The site considered here on bile acid 7-alpha dehydratase posed a problem of mixed chemistry. Tyrosines and aliphatic side chains lay among charged and small polar groups, so a binder had to cover nonpolar surface without stranding polar atoms away from water. All structures and binding effects described below were predicted by computation, and none was measured experimentally.

Target sequence: MDDTTRTLHEYEQIRQLKYRYFRAVDTHDWALLADCLTEDCDARLYGGRYAYDGRDAFVSSLRALIGKPTFLTMHHGHHPELTLVSSDHACGVWFLEDHAINLEDNYLLHGTAFYDDQYVKRDGVWRIHATRHERLFETVTSPIPPSFTLTANRFAPGAHHAAGSPETAS

The starting design was a three-helix minibinder of 75 residues: MSTEKEVAEKFEKLLEELFQKKIDELKENLTPQMKEYFEELKEKARKTYEEKSKKEGILTDEELLNIVRVALHIS

The predicted pose of the binder on its target:
Amino acid sequence: MDDTTRTLHEYEQIRQLKYRYFRAVDTHDWALLADCLTEDCDARLYGGRYAYDGRDAFVSSLRALIGKPTFLTMHHGHHPELTLVSSDHACGVWFLEDHAINLEDNYLLHGTAFYDDQYVKRDGVWRIHATRHERLFETVTSPIPPSFTLTANRFAPGAHHAAGSPETAS
Amino acid sequence: MSTEKEVAEKFEKLLEELFQKKIDELKENLTPQMKEYFEELKEKARKTYEEKSKKEGILTDEELLNIVRVALHIS
Repeated sequence: MDDTTRTLHEYEQIRQLKYRYFRAVDTHDWALLADCLTEDCDARLYGGRYAYDGRDAFVSSLRALIGKPTFLTMHHGHHPELTLVSSDHACGVWFLEDHAINLEDNYLLHGTAFYDDQYVKRDGVWRIHATRHERLFETVTSPIPPSFTLTANRFAPGAHHAAGSPETAS
Repeated sequence: MSTEKEVAEKFEKLLEELFQKKIDELKENLTPQMKEYFEELKEKARKTYEEKSKKEGILTDEELLNIVRVALHIS
């Protein structure tokens, strides 16, 4: 396999990693999220307003912030610009478009940001070693309009799904 | 009636109560950076309240709550 083909294979593995990261967040699959990150992962969201040193602190905080069954998200990562720095280190810039529905606090959010990520490959597996994002813009609608009807919600009481299923509603 | 002063006091109480609820839910996950950010968000809400009050006069309870809800967003 030539160097160009090997580089493209590494980029595909990194893209699949980030897709799993987004799916983990949107399905509230905290074990999958943790598996996307190195133990010493550095996270800086909203320009560092949410700042974490280490995977466990980051995952615990995201679960506390957005892990309620009344908090729904959709994260779209787009057109990444990836660079393979070495055989075991890469970086990437991602556009993010995201939506949130917060039923408890009664708002809708739509926004865009850039992710600036660092990836490391250890034992043949790429993981996120550092992730930072900064908003380009966002909008909030409050209250949720009376005409807005949520017709499907995997986190509703009694709903059951293979990944990210809430096991207990509080 | 001193409705302007009463509404301003109601806004401030609502703002602090709803942010304190969010802080309590975070427990050990609350970081110094979050505390600073939450103060920034509260100040932005106060500026919004002042601007809307100047433009529209006495705000309703629903208008006060909407200002605070916008400030409470997390994504």

A script chose the replacements, and each mutant was built on and compared with the best design so far, called the template. Replaced residues always belong to the binder.

## Mutant 1

Lys22Glu/Ile74Gln altered a helix 1 lysine that grazed target Asp105 and a tail isoleucine that rested on target Leu65, its backbone hydrogen-bonded to target Tyr107. Given these replacements, the model expected greatly diminished binding. No reliable pose emerged. A polar amide may have suited Leu65 poorly, or the new carboxylate may have repelled Asp105.

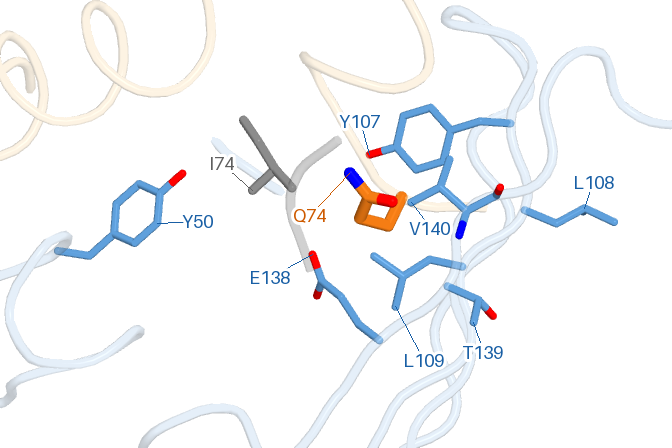
Ile74Gln near target Tyr50, Tyr107 and Leu109, with the old side chain gray, the new one orange and target residues blue. Each close-up shows one of several predicted models, with close polar atoms joined by dashes; the description keeps to bonds found in a majority of the models.

## Mutant 2

Met34Ala/Val70Leu/Ile74Leu changed three nonpolar contacts: Met34 lay against target Tyr50 and Tyr52, Val70 against target Val140, and Ile74 against target Leu65. The resulting binder was predicted to grip far less firmly than the template. It could not be placed with confidence. Alanine plausibly left the tyrosines uncovered, although either leucine might also have fitted badly.

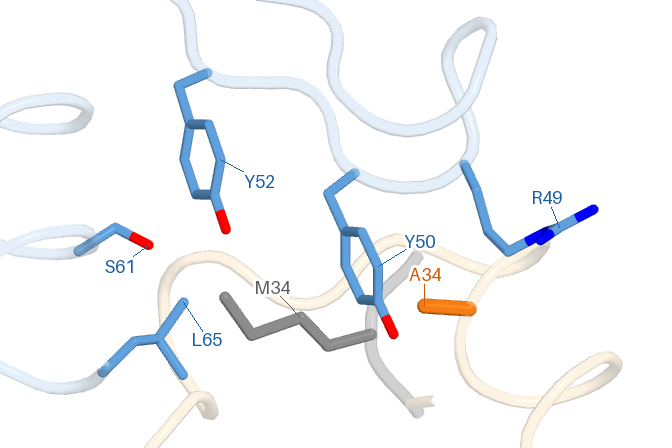
Met34Ala beside target Arg49, Tyr50 and Tyr52.

## Mutant 3

Gln33Glu/Leu72Ile replaced a helix 2 glutamine lying on target Arg49 and Ala51 and a helix 3 leucine that skimmed target Tyr107. In the model, this mutant looked neither better nor worse than the template, which was retained. Glu33 only brushed Arg49, forming no salt bridge, and Ile72 scarcely reached target Asp105, suggesting that both positions were peripheral.

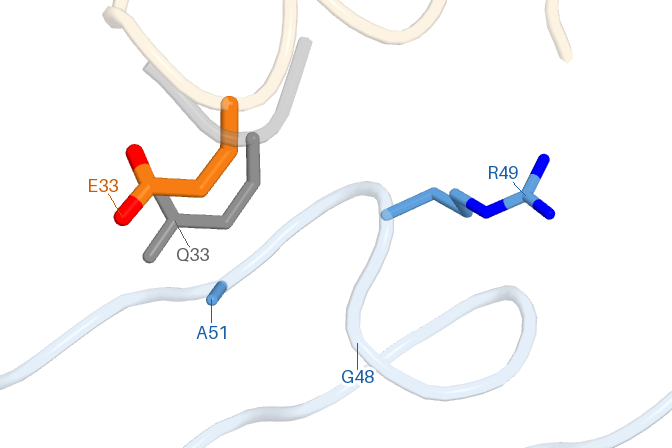
Gln33Glu beside target Gly48, Arg49 and Ala51.

## Mutant 4

Glu25Ile/Glu40Arg exchanged two glutamates. Glu25 formed a salt bridge with target Lys68 while lying near the like charge of target Glu104, and Glu40 paired with target Arg49. With these replacements, the modelled binder appeared to bind far less tightly. No dependable pose was found. Facing Arg49 with another arginine was a likely cause, though the two changes were not separated.

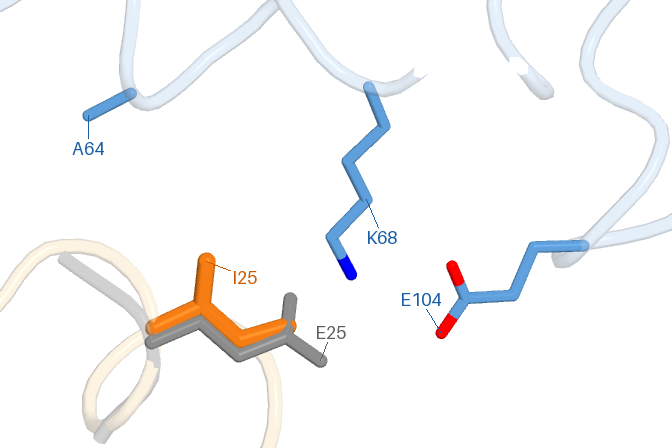
Glu25Ile near target Ala64, Lys68 and Glu104.

## Mutant 5

Leu18Lys/Arg69Asn involved a helix 1 leucine without a steady target contact and a helix 3 arginine that leaned on target Asn106. The mutant's predicted grip was tighter than before, and it became the template. Asn69 hydrogen-bonded to the backbone of target Asp105, and binder Ser75 gained a hydrogen bond to target Asp98, while Lys18 found no lasting partner. The short amide may have suited this polar target loop better than arginine.

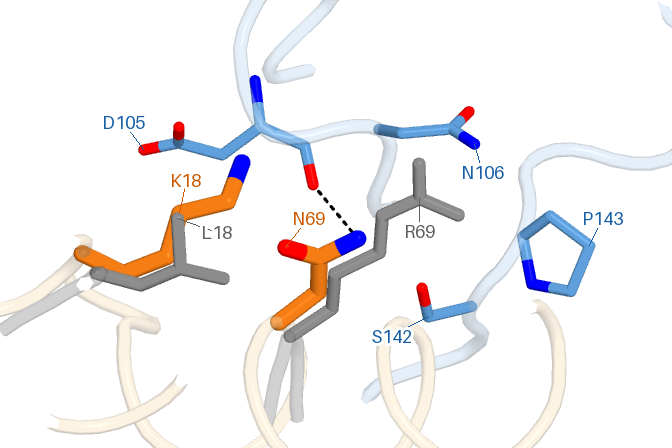
Arg69Asn and Leu18Lys with target Asp105, Asn106, Ser142 and Pro143.

## Mutant 6

Ile74Pro/Ser75Pro altered the end of the tail. Ile74 touched target Leu65, Ile66 and Phe71 and bonded through its backbone to target Tyr107, while Ser75 met target Leu109 and hydrogen-bonded to target Asp98 and Arg135. For predicted binding, the pair was beneficial, and both were carried forward. Each proline lay against target Tyr46 and made a backbone hydrogen bond to target Tyr50. Pro75 also reached Ile66, and binder His73 took over the backbone bond to Tyr107. The rings probably stiffened the tail while offering nonpolar surface to an aromatic patch.

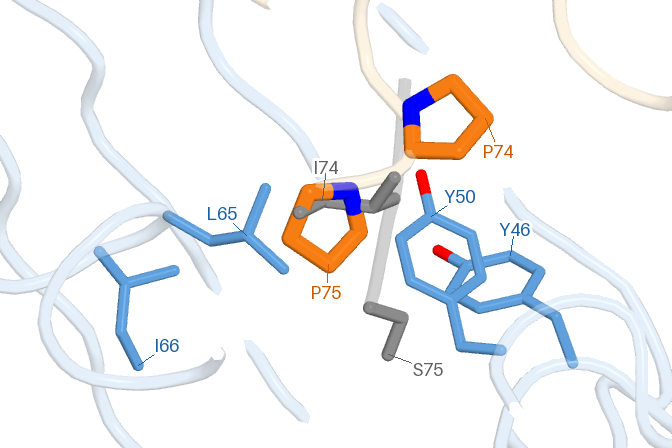
Ser75Pro and Ile74Pro among target Tyr46, Tyr50, Leu65 and Ile66.

## Mutant 7

Tyr37Phe/Glu40Arg/Val70Arg affected a helix 2 tyrosine lying across target Arg49 and Tyr50, the glutamate paired with that arginine, and the valine on target Val140. The model expected sharply diminished binding and gave no trustworthy pose. This second failure involving Glu40Arg was consistent with charge repulsion, but a charge against Val140 or the missing tyrosine hydroxyl could have contributed.

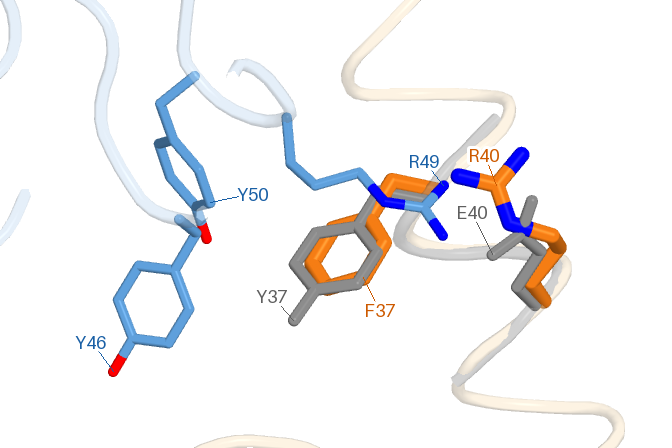
Tyr37Phe and Glu40Arg near target Tyr46, Arg49 and Tyr50.

## Mutant 8

In Leu14His/Glu25Leu/His73Arg, Leu14 had no steady partner, Glu25 sat between target Lys68 and Glu104, and His73 lay on target Tyr107, Leu109 and Val140 while hydrogen-bonding to target Glu138. The set yielded a binder predicted to grip more firmly, which became the template. Arg73 formed a salt bridge with Glu138 and still covered Tyr107 and Val140. Leu25 merely grazed target Ala64, and His14 stayed unengaged. Elsewhere, binder Lys22 gained a hydrogen bond to target Tyr50, while binder Lys21 lost its salt bridge to Glu104. The new ion pair and the removal of an acid near Glu104 may both have helped.

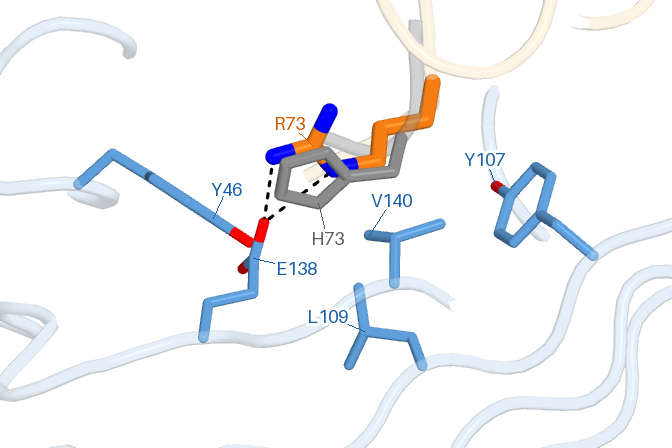
His73Arg among target Tyr107, Leu109, Glu138 and Val140.

## Mutant 9

Gln33Thr/Met34Trp/Tyr37Val reshaped helix 2, where Gln33 bonded to the backbone of target Gly48, Met34 covered target Tyr50 and Tyr52, and Tyr37 covered target Arg49 and Tyr50. Computationally, the mutant looked like a far worse binder than the template. Trp34 held no steady contact and Thr33 only brushed Arg49, although Val37 kept both partners. Binder Lys22 and Phe38 also let go of Tyr50. The indole may have been too bulky for a space that flexible methionine had filled.

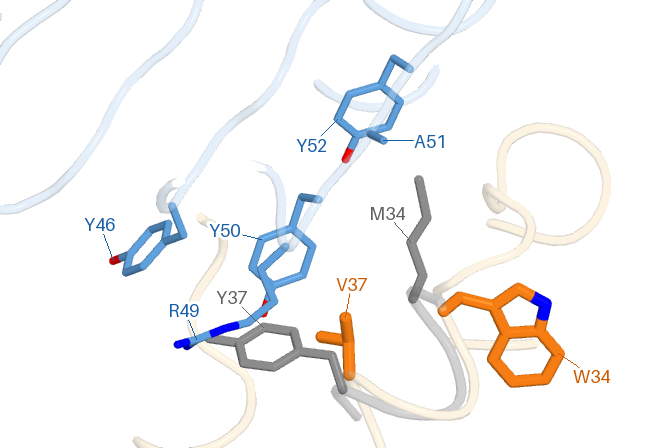
Met34Trp and Tyr37Val beside target Arg49, Tyr50 and Tyr52.

## Mutant 10

Glu40Gln/Glu62Pro replaced the salt-bridge partner of target Arg49 and a helix 3 glutamate at the fringe of target Asn106. With this pair, the binder appeared in the model to bind less tightly. Neither new residue held a contact, and binder Val70 and Pro74 slipped from target Val140 and Leu65, respectively. Because glutamine keeps glutamate's size, the result suggested that the charge mattered, although proline may also have disturbed helix 3.

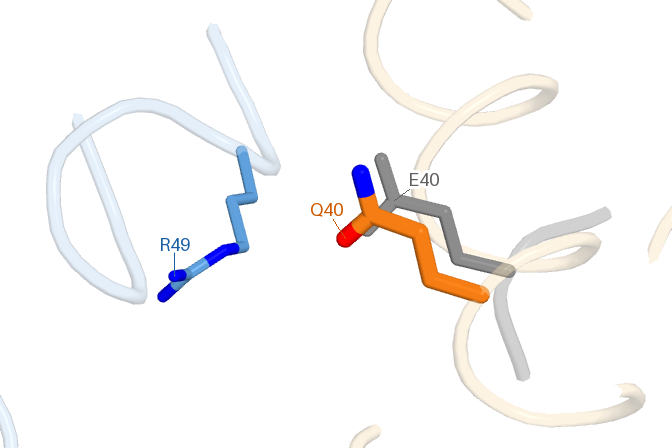
Glu40Gln beside target Arg49.

## Mutant 11

Leu25Ile/Leu26Phe changed neighbours in helix 1, the first just reaching target Ala64 and the second resting on target Ser61 and Leu65. The computed grip was about as tight as before, and the template stood. Both new residues met Leu65, and Phe26 reached target Tyr50 and Tyr52. However, binder Asn29 lost its hydrogen bonds and binder Met34 left Tyr52, so gains and losses may have cancelled.

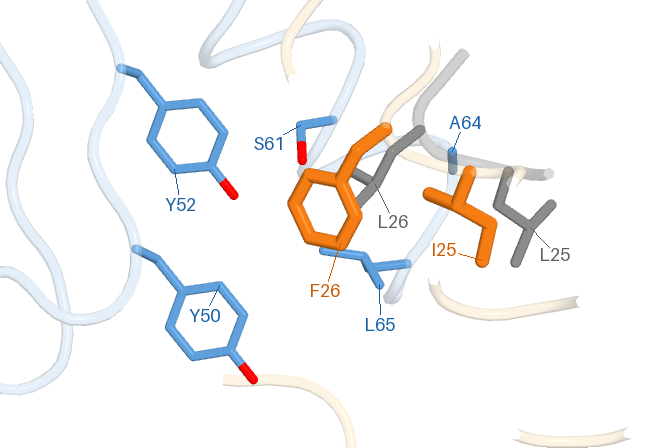
Leu26Phe and Leu25Ile near target Tyr50, Tyr52 and Leu65.

## Mutant 12

Leu26Asn/Gln33Phe removed the leucine on target Ser61 and Leu65 and the glutamine bonded to target Gly48. For predicted binding, the pair was essentially inconsequential and was not kept. Asn26 made only glancing contacts, whereas Phe33 lay on target Gly48 and Arg49 and binder Leu25 settled onto Leu65. This added packing perhaps compensated for the lost leucine.

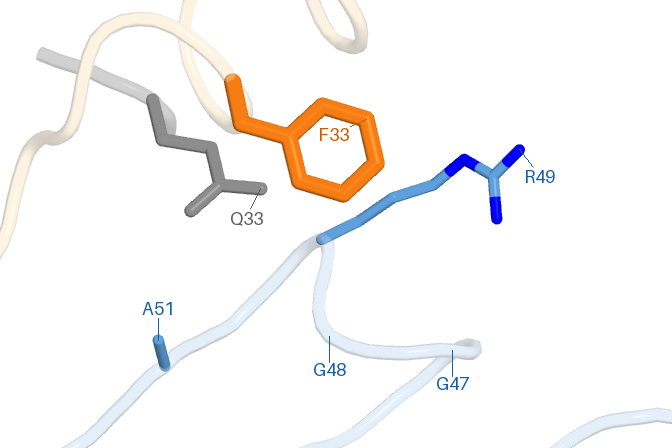
Gln33Phe beside target Gly48, Arg49 and Ala51.

## Mutant 13

His14Leu/Arg73Gln/Pro75Ser changed the unengaged histidine, the arginine paired with target Glu138, and the proline now nestled among target Leu45, Tyr46, Tyr50 and Leu65. Given these replacements, much weaker binding was expected. No credible pose remained, plausibly because the tail had surrendered both its salt bridge and a nonpolar anchor.

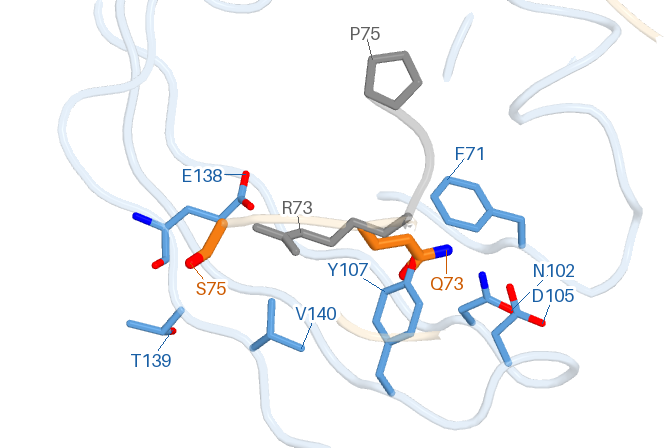
Arg73Gln and Pro75Ser with target Phe71, Tyr107, Glu138 and Val140.

## Mutant 14

Lys22Gly/Asn29Phe replaced two hydrogen-bonding residues: Lys22 engaged target Tyr50, and Asn29, in the loop after helix 1, engaged target Ser60 and the backbone of target Ala57. This yielded a binder predicted to hold less firmly than the template. Gly22 made no steady contact, and Phe29 touched Ala57 and Ser60 without hydrogen bonds. Those lost bonds, or a helix loosened by glycine, could account for the decline.

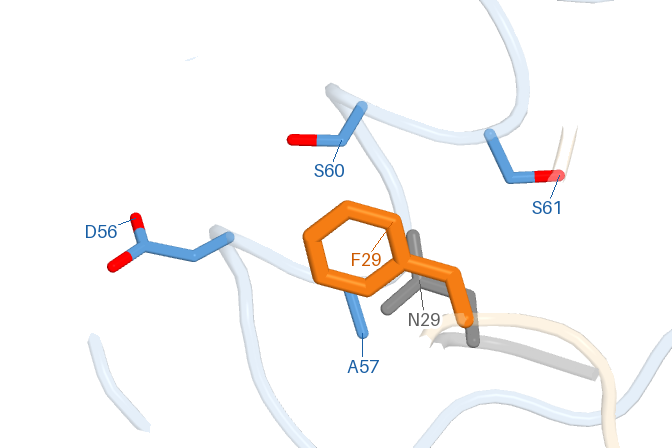
Asn29Phe beside target Ala57, Ser60 and Ser61.

## Mutant 15

Gln33Thr/Tyr37Arg altered the glutamine at target Gly48 and the tyrosine spanning target Arg49 and Tyr50. In the prediction, this mutant looked like a much poorer binder. Thr33 scarcely met Gly48, Arg37 touched only Arg49, and binder Pro74 withdrew from target Leu65 and Ile66. Since position 33 had tolerated other residues, the likelier cause was trading an aromatic ring for a positive charge beside Arg49, though threonine was never tested alone.

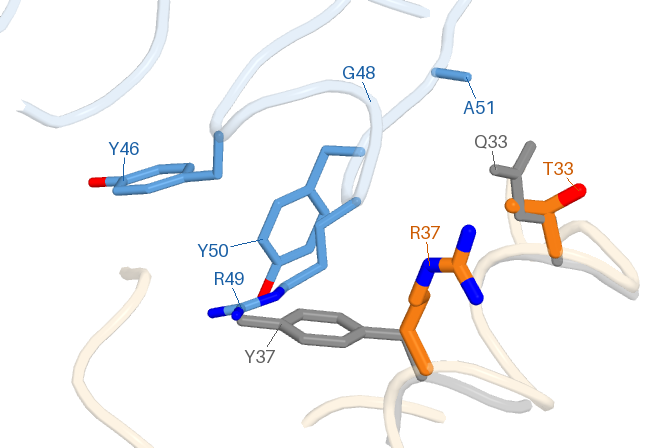
Tyr37Arg and Gln33Thr near target Gly48, Arg49 and Tyr50.

## Mutant 16

Glu62Asp/Arg73Lys/Pro75Ile involved the glutamate bordering target Asn106, the arginine at target Glu138 and the terminal proline in its nonpolar patch. With these replacements, the modelled binder appeared to bind much less tightly. Lys73 preserved the salt bridge and Asp62 had no steady partner. Ile75 moved to target Ile66, while binder Pro74 lost target Leu65 and Ile66 and binder Val70 lost target Val140. Keeping charge and hydrophobicity was apparently insufficient, which pointed to the importance of tail shape.

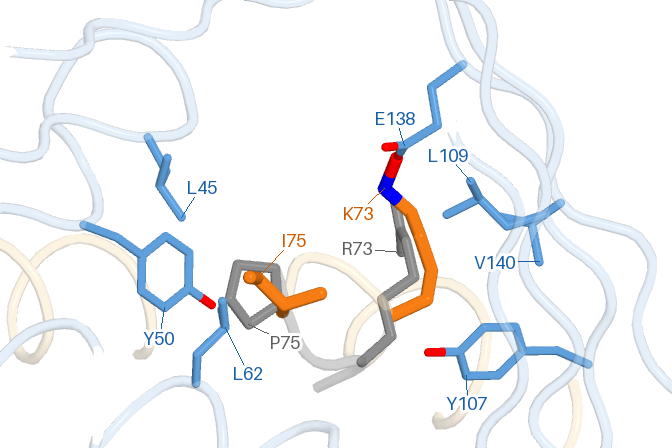
Arg73Lys and Pro75Ile with target Leu45, Tyr50, Tyr107 and Glu138.

## Mutant 17

Leu25Phe/Leu26Lys replaced the leucine grazing target Ala64 and its neighbour on target Ser61 and Leu65. The predicted grip was far looser than before. Yet both new residues touched Leu65, and Lys26 hydrogen-bonded to target Tyr52 and Ser61, so the contacts did not readily explain the loss. Partly burying a lysine without a countercharge may have been costly in a way that neutral asparagine had not been.

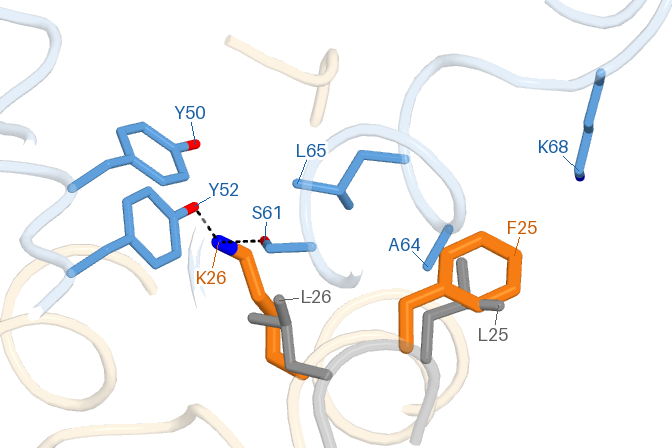
Leu26Lys and Leu25Phe near target Tyr52, Ser61 and Leu65.

## The resulting design and the preferences of the site

The best design overall was mutant 8, which carried Leu14His/Leu18Lys/Glu25Leu/Arg69Asn/His73Arg/Ile74Pro/Ser75Pro. It was predicted to bind far better than the starting design, and its interface was modelled with confidence.

Final sequence: MSTEKEVAEKFEKHLEEKFQKKIDLLKENLTPQMKEYFEELKEKARKTYEEKSKKEGILTDEELLNIVNVALRPP

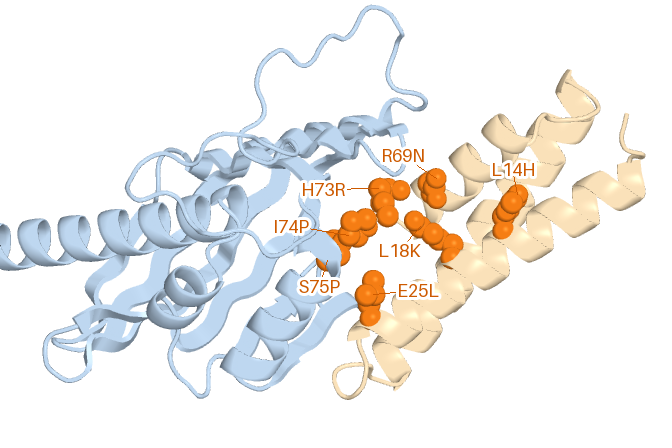
The final complex, with the target pale blue, the binder pale orange and side chains that differ from the start as orange spheres.

Because replacements always came in groups, the roles of individual positions remained inferences. In the binder's tail, the predictions favored arginine at 73 against target Glu138, followed by rigid prolines at 74 and 75 on the nonpolar surface around target Tyr46, Tyr50, Leu65 and Ile66. Nearby, they favored a compact valine at 70 on target Val140, and asparagine at 69 with lysine at 18, both of which met target Asp105 in the final model.

Along helix 2, the predictions favored flexible methionine at 34 and aromatic tyrosine at 37 over target Tyr50, with a negative charge at 40 for target Arg49. They also favored hydrogen-bonding side chains at binder positions 22 and 29, whereas 25, 26 and 33 allowed some variety. They disfavored designs that placed positive charge beside Arg49 or at binder positions 26 and 70, greatly changed the size of residue 34, or exchanged the tail's arginine and terminal proline, even for residues of similar charge and polarity.